A nanobody against the copper chaperone PCu(A)C

The chemical problem at this site was to cover hydrophobic surface while accommodating the charges around it. The target, the copper chaperone PCu(A)C from unclassified Candidatus Rokubacteria, presented strands bearing L63, V65, A67 and I116, with F122 on an adjoining loop. Acidic E36 and E160 and basic K69 and K79 lay within the same footprint. All structures and binding changes described here were computed, and none was confirmed by measurement.

The target sequence, possibly one domain of the protein, was: MTSAILRHKWMLVALAVFAAGSLPWPQLAWAPTAVEYIFDPVGLATGQTARVAVHNSTGEDALVVIAIKDAITGAILLKTEATIVGPGKGTTVDLPAVQLPAVQLPAVQRTEIIAILNVSSFSGAAINFRKLPFAISLQVVDDETGKTTAVGHCCGASIEPGPH

The starting nanobody was: QVQLVESGGGLVQAGGTLKLSCAASGSTFDIVLMAWYRQAPGKQRELVASIFGNGNTYYADSVKGRFTISKDNAENTLYLRMNSLKPEDTAVYYCKAYKLRDVWIIEYWGQGTQVTVSS

Modelled complex:
């Protein structure tokens, strides 16, 4: 019994009362409301910064959460607030390696990280997440030179269905 | 699980005022934002207003200056005060909550409350 479908019991009421004109549930079953991007692991070393970027190529506002985790321990190293990213706009978040606990890297001065990007619909208009309409990147940047030293490839994308 | 129950809908004449309530219960600790949506017959569901955990608010252009969203954190109740109502505001109004588990965005919807504005 899925919480979205059975919590409302709209199917039984709608079929009995609104059979002709008010049965919207088939449209909702095909319209995912969120996507999660999980990037491949990359190493983040002293003197480097991890940068996650997202660009919203849809015509609608989207809700975005960005996190960076330690790939080995699973600890959250950075997590943003939920943020609105408007049509044609983008956002970035940086995690400088200097902000990591020093005890975490006694020998190698390196942390394996993963970035996770969650995007969901916000304006009420359906975003077709199956077309993956967001441009996304994970970069590791050298703090002294500004040079990109690694790119984390995306990725496993998980598409969460909308309310059923 | 989060349960959302809307109330306060009804029939009102144009220019009138209504106050909608949405009581949230269950595991409400990690709710990061709540919102009101509406859907008129034959139209797409649209965002009306939202309020974030930090108190920031967002309004659709069609309701700015007429509607006010607020939240009582002690009672876990979301409100929508609707002033200067127009027939175009006639719709079913839905409460929505966004919850984060770890980094996943999870959505919960109420069952809706009907608002009808007569001319």
């Amino acid at each position: 019994m899925t919480s979205a479908i059975l919590r409302h019991k709209w199917m039984l009421v709608a079929l009995a009362v609104f059979a002709a004109g008010s049965l919207p549930w088939p449209q909702l079953a095909w319209a995912p409301t969120a996507v999660e991007y999980i990037f491949d692991p990359v190493g983040l070393a002293t003197g480097q910064t991890a940068r996650v970027a997202v660009h919203n190529s849809t015509g609608e506002d989207a809700l975005v959460v960005i996190a960076i985790k330690d790939a080995i321990t699973g600890a959250i190293l950075l997590k943003t607030e939920a943020t609105i990213v408007g049509p044609g706009k983008g956002t970035t978040v940086d995690l400088p390696a200097v902000q990591l606990p020093a005890v975490q890297l006694p020998a190698v001065q390196r942390t394996e990280i993963i970035a996770i990007l969650n995007v969901s619909s916000f304006s009420g208009a359906a975003i077709n997440f199956r077309k993956l309409p967001f441009a996304i990147s994970l970069q590791v940047v050298d703090d002294e030179t500004g040079k990109t030293t690694a790119v984390g490839h995306c990725c496993g994308a998980s598409i969460e269905p909308g309310p059923h | 699980q989060v349960q959302l129950v809307e109330s306060g809908g009804g029939l009102v004449q144009a220019g009138g005022t209504l106050k909608l309530s949405c009581a949230a219960s269950g595991s409400t600790f990690d709710i990061v934002l709540m919102a009101w949506y509406r859907q008129a017959p034959g139209k797409q569901r649209e965002l009306v207003a939202s309020i974030f955990g930090n108190g920031n608010t967002y309004y659709a252009d069609s309701v700015k200056g007429r509607f006010t969203i607020s939240k009582d954190n002690a009672e876990n109740t979301l409100y929508l005060r609707m002033n200067s109502l127009k027939p175009e505001d006639t719709a079913v109004y839905y409460c929505k909550a966004y919850k984060l588990r770890d980094v996943w965005i999870i959505e919960y919807w109420g069952q809706g409350t009907q608002v009808t504005v007569s001319s």

Residues are numbered sequentially along each chain, without an antibody numbering scheme. In the starting model, the binder's CDR3 lay against the target's strands, while framework residues Y37 and L47 and CDR2 residue S50 gathered around the target's F122 loop. Each trial made one substitution in the incumbent, the best design up to that point.

Trial 1 made E107->N in CDR3, where the glutamate had packed against and hydrogen-bonded to the target's T33. The prediction was that binding would be severely compromised. The variant could not be placed on the target with confidence, so there were no new contacts to explain the loss.

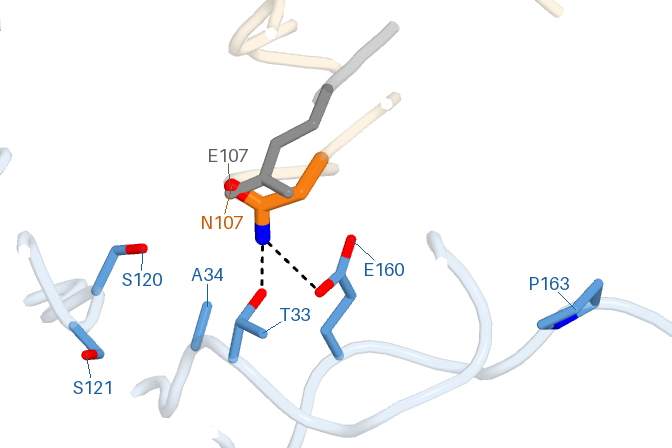
E107->N near the target's T33 and S120, with the old side chain in gray, the new one in orange and target residues in blue. In every panel, a dashed line is a polar contact in that particular model; the text counts only contacts that most of the models share.

Trial 2 made F52->L in CDR2, where the ring had rested on the target's L63 and I84. The computed outcome was a large loss of binding, and no reliable pose emerged. Leucine kept the hydrophobic character, so that property alone was evidently insufficient here.

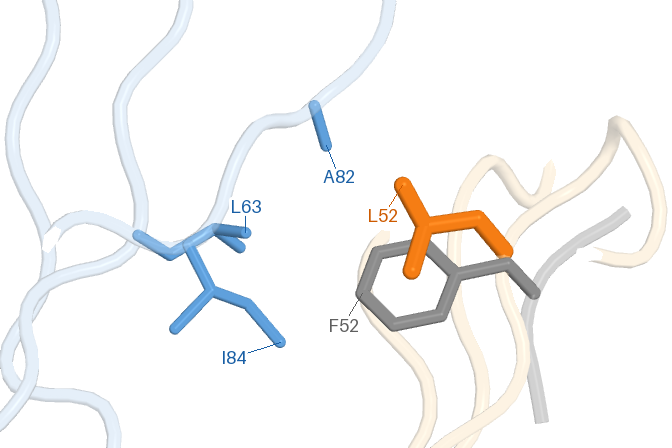
F52->L beside the target's L63, A82 and I84.

Trial 3 made W104->K in CDR3, replacing an indole that had lain against the target's E36 and E160. Carrying the lysine, the binder was much improved in predicted binding, and it became the incumbent. K104 still packed against E36 and now formed a salt bridge with it, while the neighboring V103 gained contact with the target's K69 and I76. A flexible cation probably suited this acidic patch better than a bulky, neutral ring system.

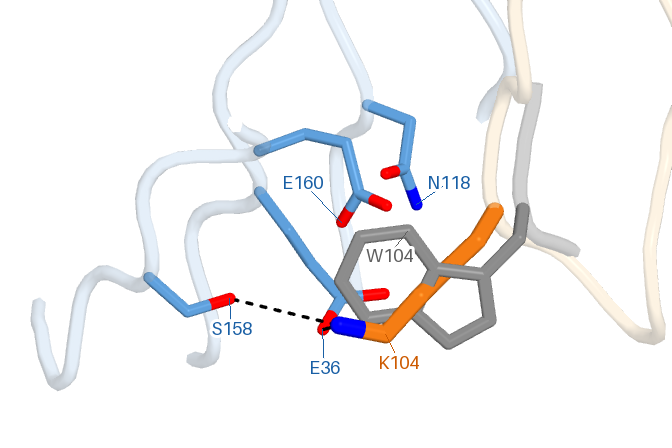
W104->K with the target's E36, N118, S158 and E160.

Trial 4 made V103->P in CDR3. The valine had sat among the target's A67, K69, I76, K79 and I116, with a backbone hydrogen bond to N118. The complex was predicted to be less stable. Proline kept A67, I116 and the hydrogen bond but gave up the rest. Next to it, the binder's D102 moved its salt bridge from K69 to K79 and lost its backbone bond to K79. The constrained ring seems to have filled the space less well and disturbed the adjacent loop.

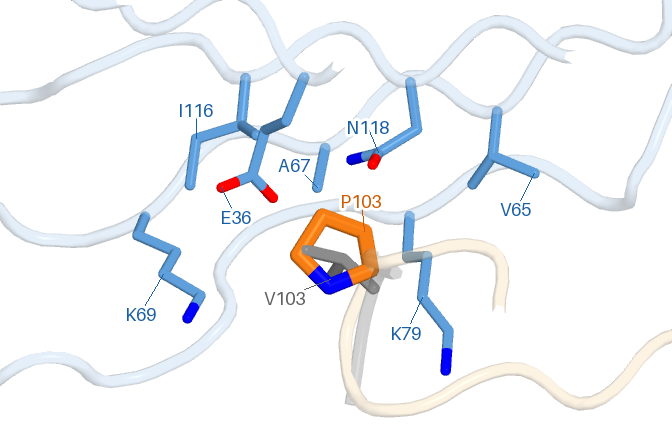
V103->P among the target's A67, K69, K79, I116 and N118.

Trial 5 made I105->V, at a CDR3 position that had contacted the target's V65, N118, V119 and S120. Predicted affinity fell below the incumbent's. Valine reached only V65, and the binder also lost the K104 salt bridge to E36, the E107 hydrogen bond to S120 and a W109 contact with P163. Isoleucine's extra carbon may have helped seat this whole stretch against the strands.

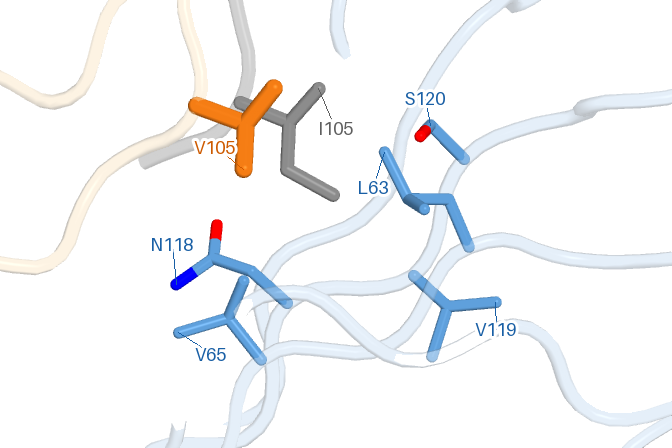
I105->V facing the target's V65, N118, V119 and S120.

Trial 6 made K104->Y, replacing the lysine that had paired with the target's E36. In the calculation, this appeared strongly detrimental to binding. Tyrosine lay against E36 but could not form a salt bridge, and the binder's I105 lost touch with V119. Its hydroxyl was apparently no substitute for a positive charge.

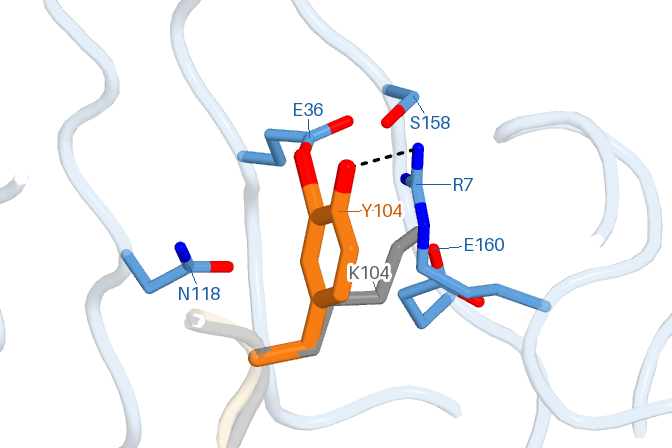
K104->Y near the target's E36, S158 and E160.

Trial 7 made D102->N in CDR3. The aspartate had formed a salt bridge with the target's K69 and a backbone hydrogen bond to K79. Binding was expected to suffer. The backbone bond survived, but the salt bridge disappeared, the pose shifted and the binder's V103 came away from K69. Because asparagine is close to aspartate in size and shape, the missing charge was the likeliest cause.

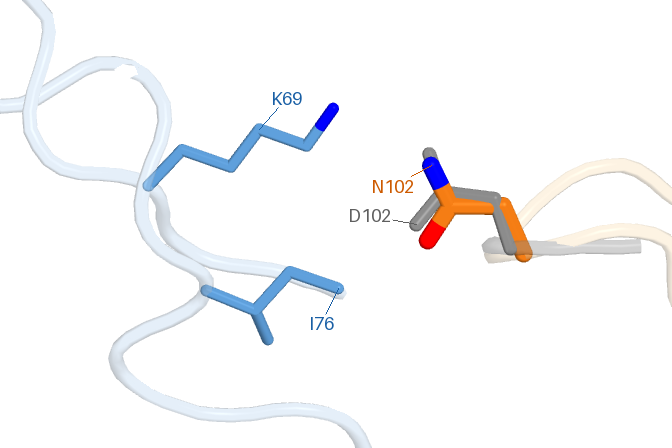
D102->N beside the target's K69 and I76.

Trial 8 made E107->N again, now in the binder carrying K104, where the glutamate had hydrogen-bonded to the target's T33 and S120. The predicted outcome was a gain in binding, and the substitution joined K104 in the incumbent. Asparagine kept both hydrogen bonds and packed against T33, although the binder's L100 lost contact with V65. A short, neutral amide may have suited these hydroxyl-bearing partners, but the contacts did not explain the reversal from trial 1. The two variants differed only at position 104, so the effect depended on that background.

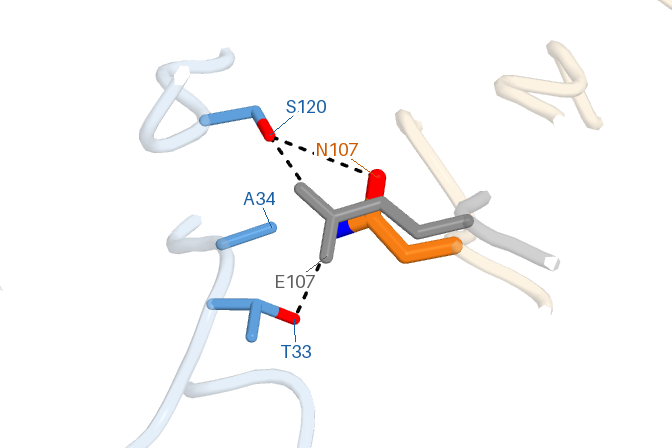
E107->N with the target's T33, A34 and S120.

Trial 9 made F52->R, at the CDR2 ring that had covered the target's L63 and I84. With arginine there, the binder was badly impaired in predicted binding and had no dependable docked arrangement. A long, charged side chain may have been hard to accommodate beside those aliphatic residues.

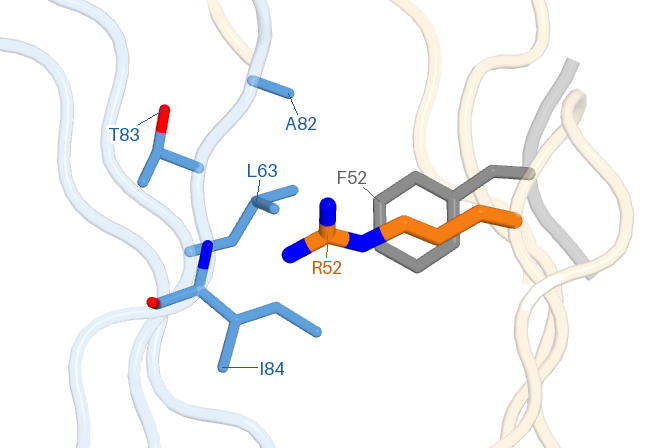
F52->R near the target's L63, A82, T83 and I84.

Trial 10 made L33->R in CDR1, where the leucine had touched the target's L63 and F122. The complex was computed to be far less stable, and its geometry could not be established. The substitution would have put a guanidinium group against a hydrophobic patch, where it would probably have shed water without finding a counter-charge.

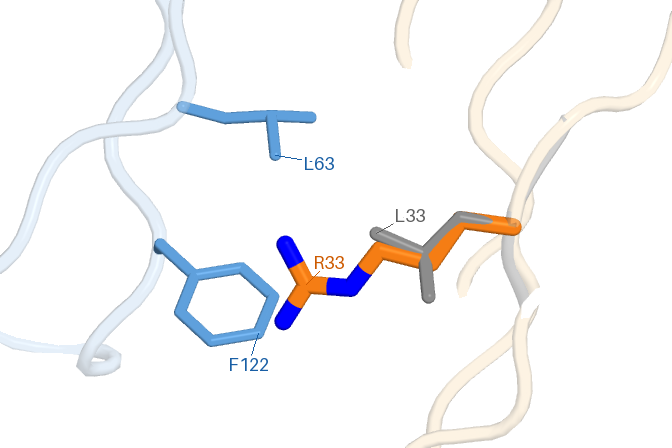
L33->R beside the target's L63 and F122, with the variant laid onto the earlier design's pose.

Trial 11 made K104->R, exchanging the lysine that had bridged to the target's E36. Predicted affinity stayed about level with the incumbent's, and lysine was retained. Arginine packed against E36 and hydrogen-bonded to S158, without the salt bridge. This suggested that a positive charge near the acidic patch mattered more than one exact pairing.

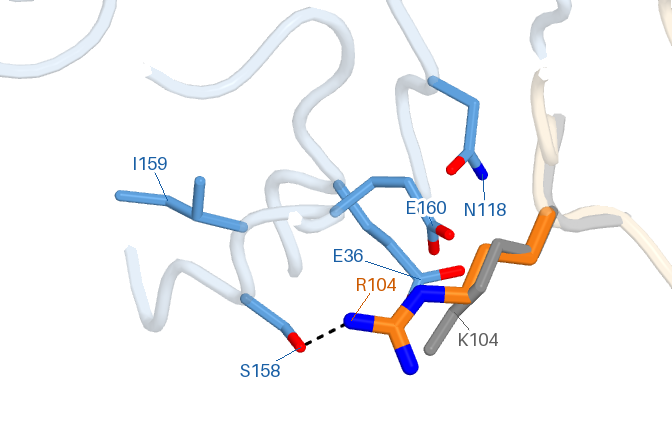
K104->R with the target's E36, S158 and E160.

Trial 12 made F52->Q, again removing the ring from the target's L63 and I84. The change appeared inconsequential for modelled binding and was not carried forward. Glutamine gave up that packing and hydrogen-bonded to the backbone of the target's A82, while the binder's L33 lost contact with L63. The new bond may have offset the lost packing. An aromatic ring was therefore dispensable, though why leucine and arginine fared so much worse remained uncertain.

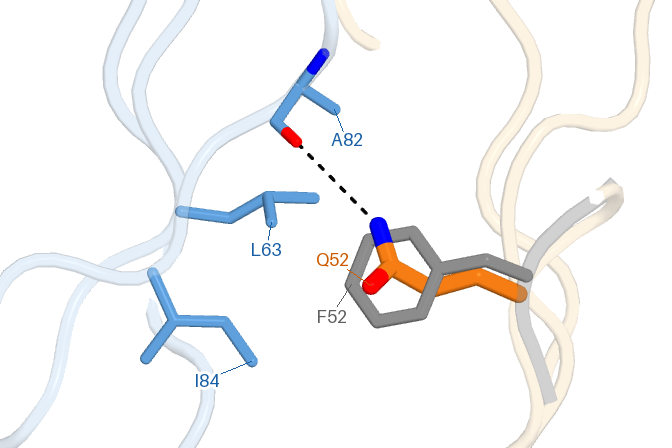
F52->Q beside the target's L63, A82 and I84.

Trial 13 made V103->L, at the valine that had nestled among the target's A67, K69, I76, K79 and I116 and bonded to N118 through its backbone. Binding was predicted to be greatly weakened, and no convincing complex was obtained. Taken with the proline result, this suggested a space closely matched to valine, whose compact, beta-branched side chain also suits an extended backbone.

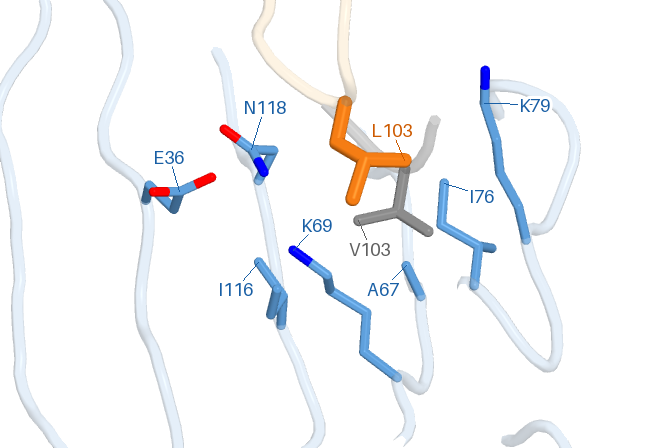
V103->L among the target's A67, K69, I76, K79 and I116.

Trial 14 made K104->F, once more replacing the salt-bridge partner of the target's E36. The computed result was a large loss of binding. The ring lay against E36 and E160, much as the original tryptophan had. Elsewhere, the binder's V103 lost K69, I105 lost V119 and N107 lost its hydrogen bond to S120. Every aromatic residue tried here had done worse than lysine, which reinforced the case for a cation.

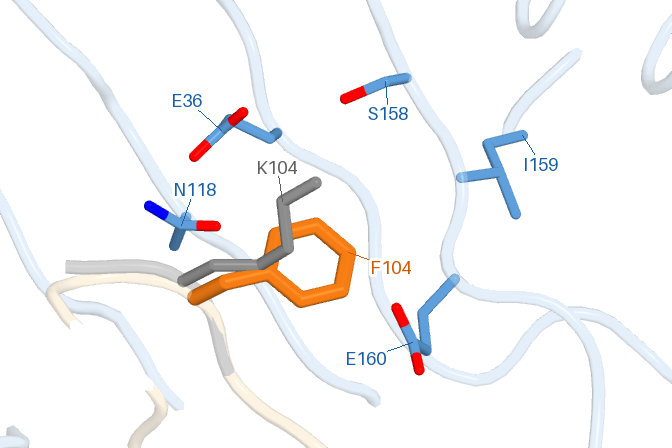
K104->F near the target's E36, S158 and E160.

Trial 15 made D102->I, at the aspartate that had paired with the target's K69 and made a backbone bond to K79. Carrying isoleucine, the binder was heavily impaired in predicted binding, with no trustworthy pose. Like asparagine, isoleucine removed the charge, but it also brought a branched, nonpolar side chain next to a lysine, which may account for the greater loss.

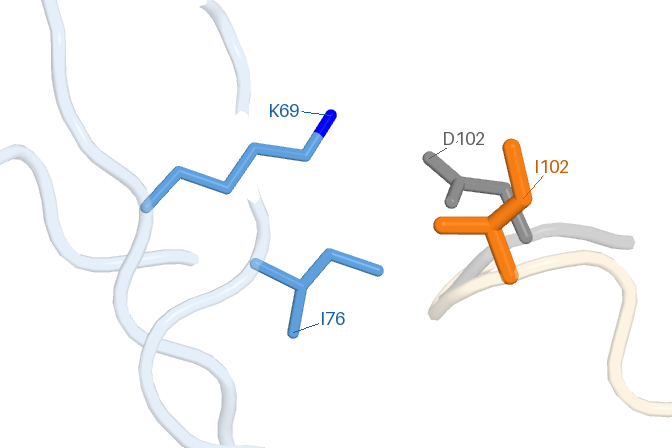
D102->I beside the target's K69 and I76.

Trial 16 made Y58->R in CDR2. The tyrosine had touched the target's D61 and I84 in the starting model but made no persistent contact in the incumbent. The complex was predicted to be more stable, and this variant became the incumbent. Arginine packed against I84, so the gain may have come from restoring contact there. Attraction to the acidic D61 was conceivable, but no salt bridge was seen.

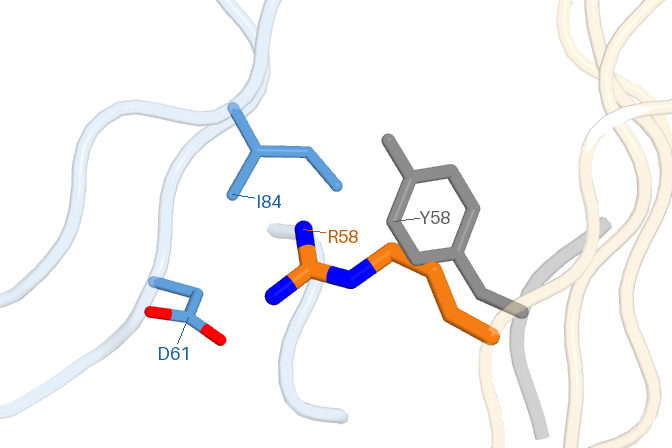
Y58->R with the target's D61 and I84.

Trial 17 made Y98->K in CDR3. The tyrosine had packed against the target's L63, S120 and F122 and hydrogen-bonded to the backbone of S121. Predicted affinity dropped far below the incumbent's, and the binder had no well-defined position on the target. Lysine probably could not replace both the broad ring and its precisely placed hydroxyl, and it brought a charge to a largely nonpolar patch.

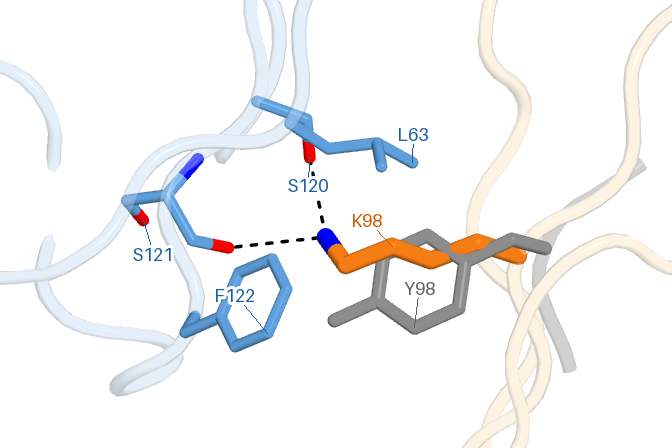
Y98->K among the target's L63, S120, S121 and F122.

The best design overall carried W104->K, E107->N and Y58->R. It was predicted to bind far better than the starting nanobody, with a confidently modelled interface in which K104 formed salt bridges to both E36 and E160 of the target.

Its sequence was: QVQLVESGGGLVQAGGTLKLSCAASGSTFDIVLMAWYRQAPGKQRELVASIFGNGNTRYADSVKGRFTISKDNAENTLYLRMNSLKPEDTAVYYCKAYKLRDVKIINYWGQGTQVTVSS

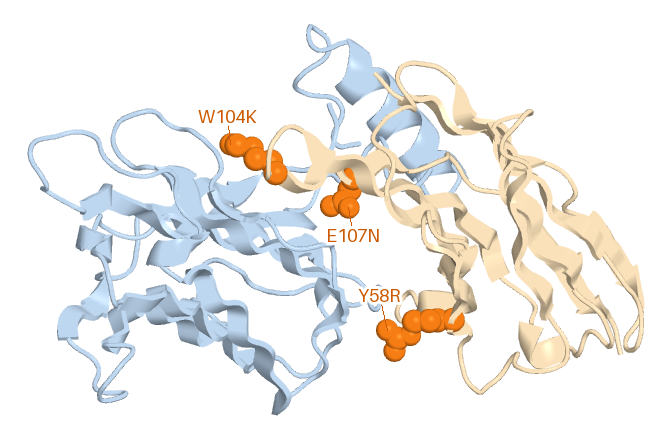
The final complex, with the target in pale blue, the binder in pale orange and the side chains that differ from the start as orange spheres.

For this target, the predictions favored a CDR3 that matched each patch along the strands. That meant aspartate at binder position 102 opposite the target's K69, and lysine or arginine at 104 beside E36 and E160. Valine at 103 and isoleucine at 105 supplied closely fitted packing. Asparagine was preferred at 107 for the target's T33 and S120, though that advantage appeared only with K104 present.

Around the target's L63 and F122, the predictions favored keeping the binder's L33 and Y98. Y37, L47 and S50 also held the F122 loop, but were never varied. Near the target's I84, arginine was preferred to tyrosine at binder position 58, and position 52 accepted phenylalanine or glutamine. The changes the models argued against were aromatic rings at 104, loss of the negative charge at 102, proline or leucine at 103, a shorter side chain at 105, leucine at 52, and positive charges at 33, 52 or 98.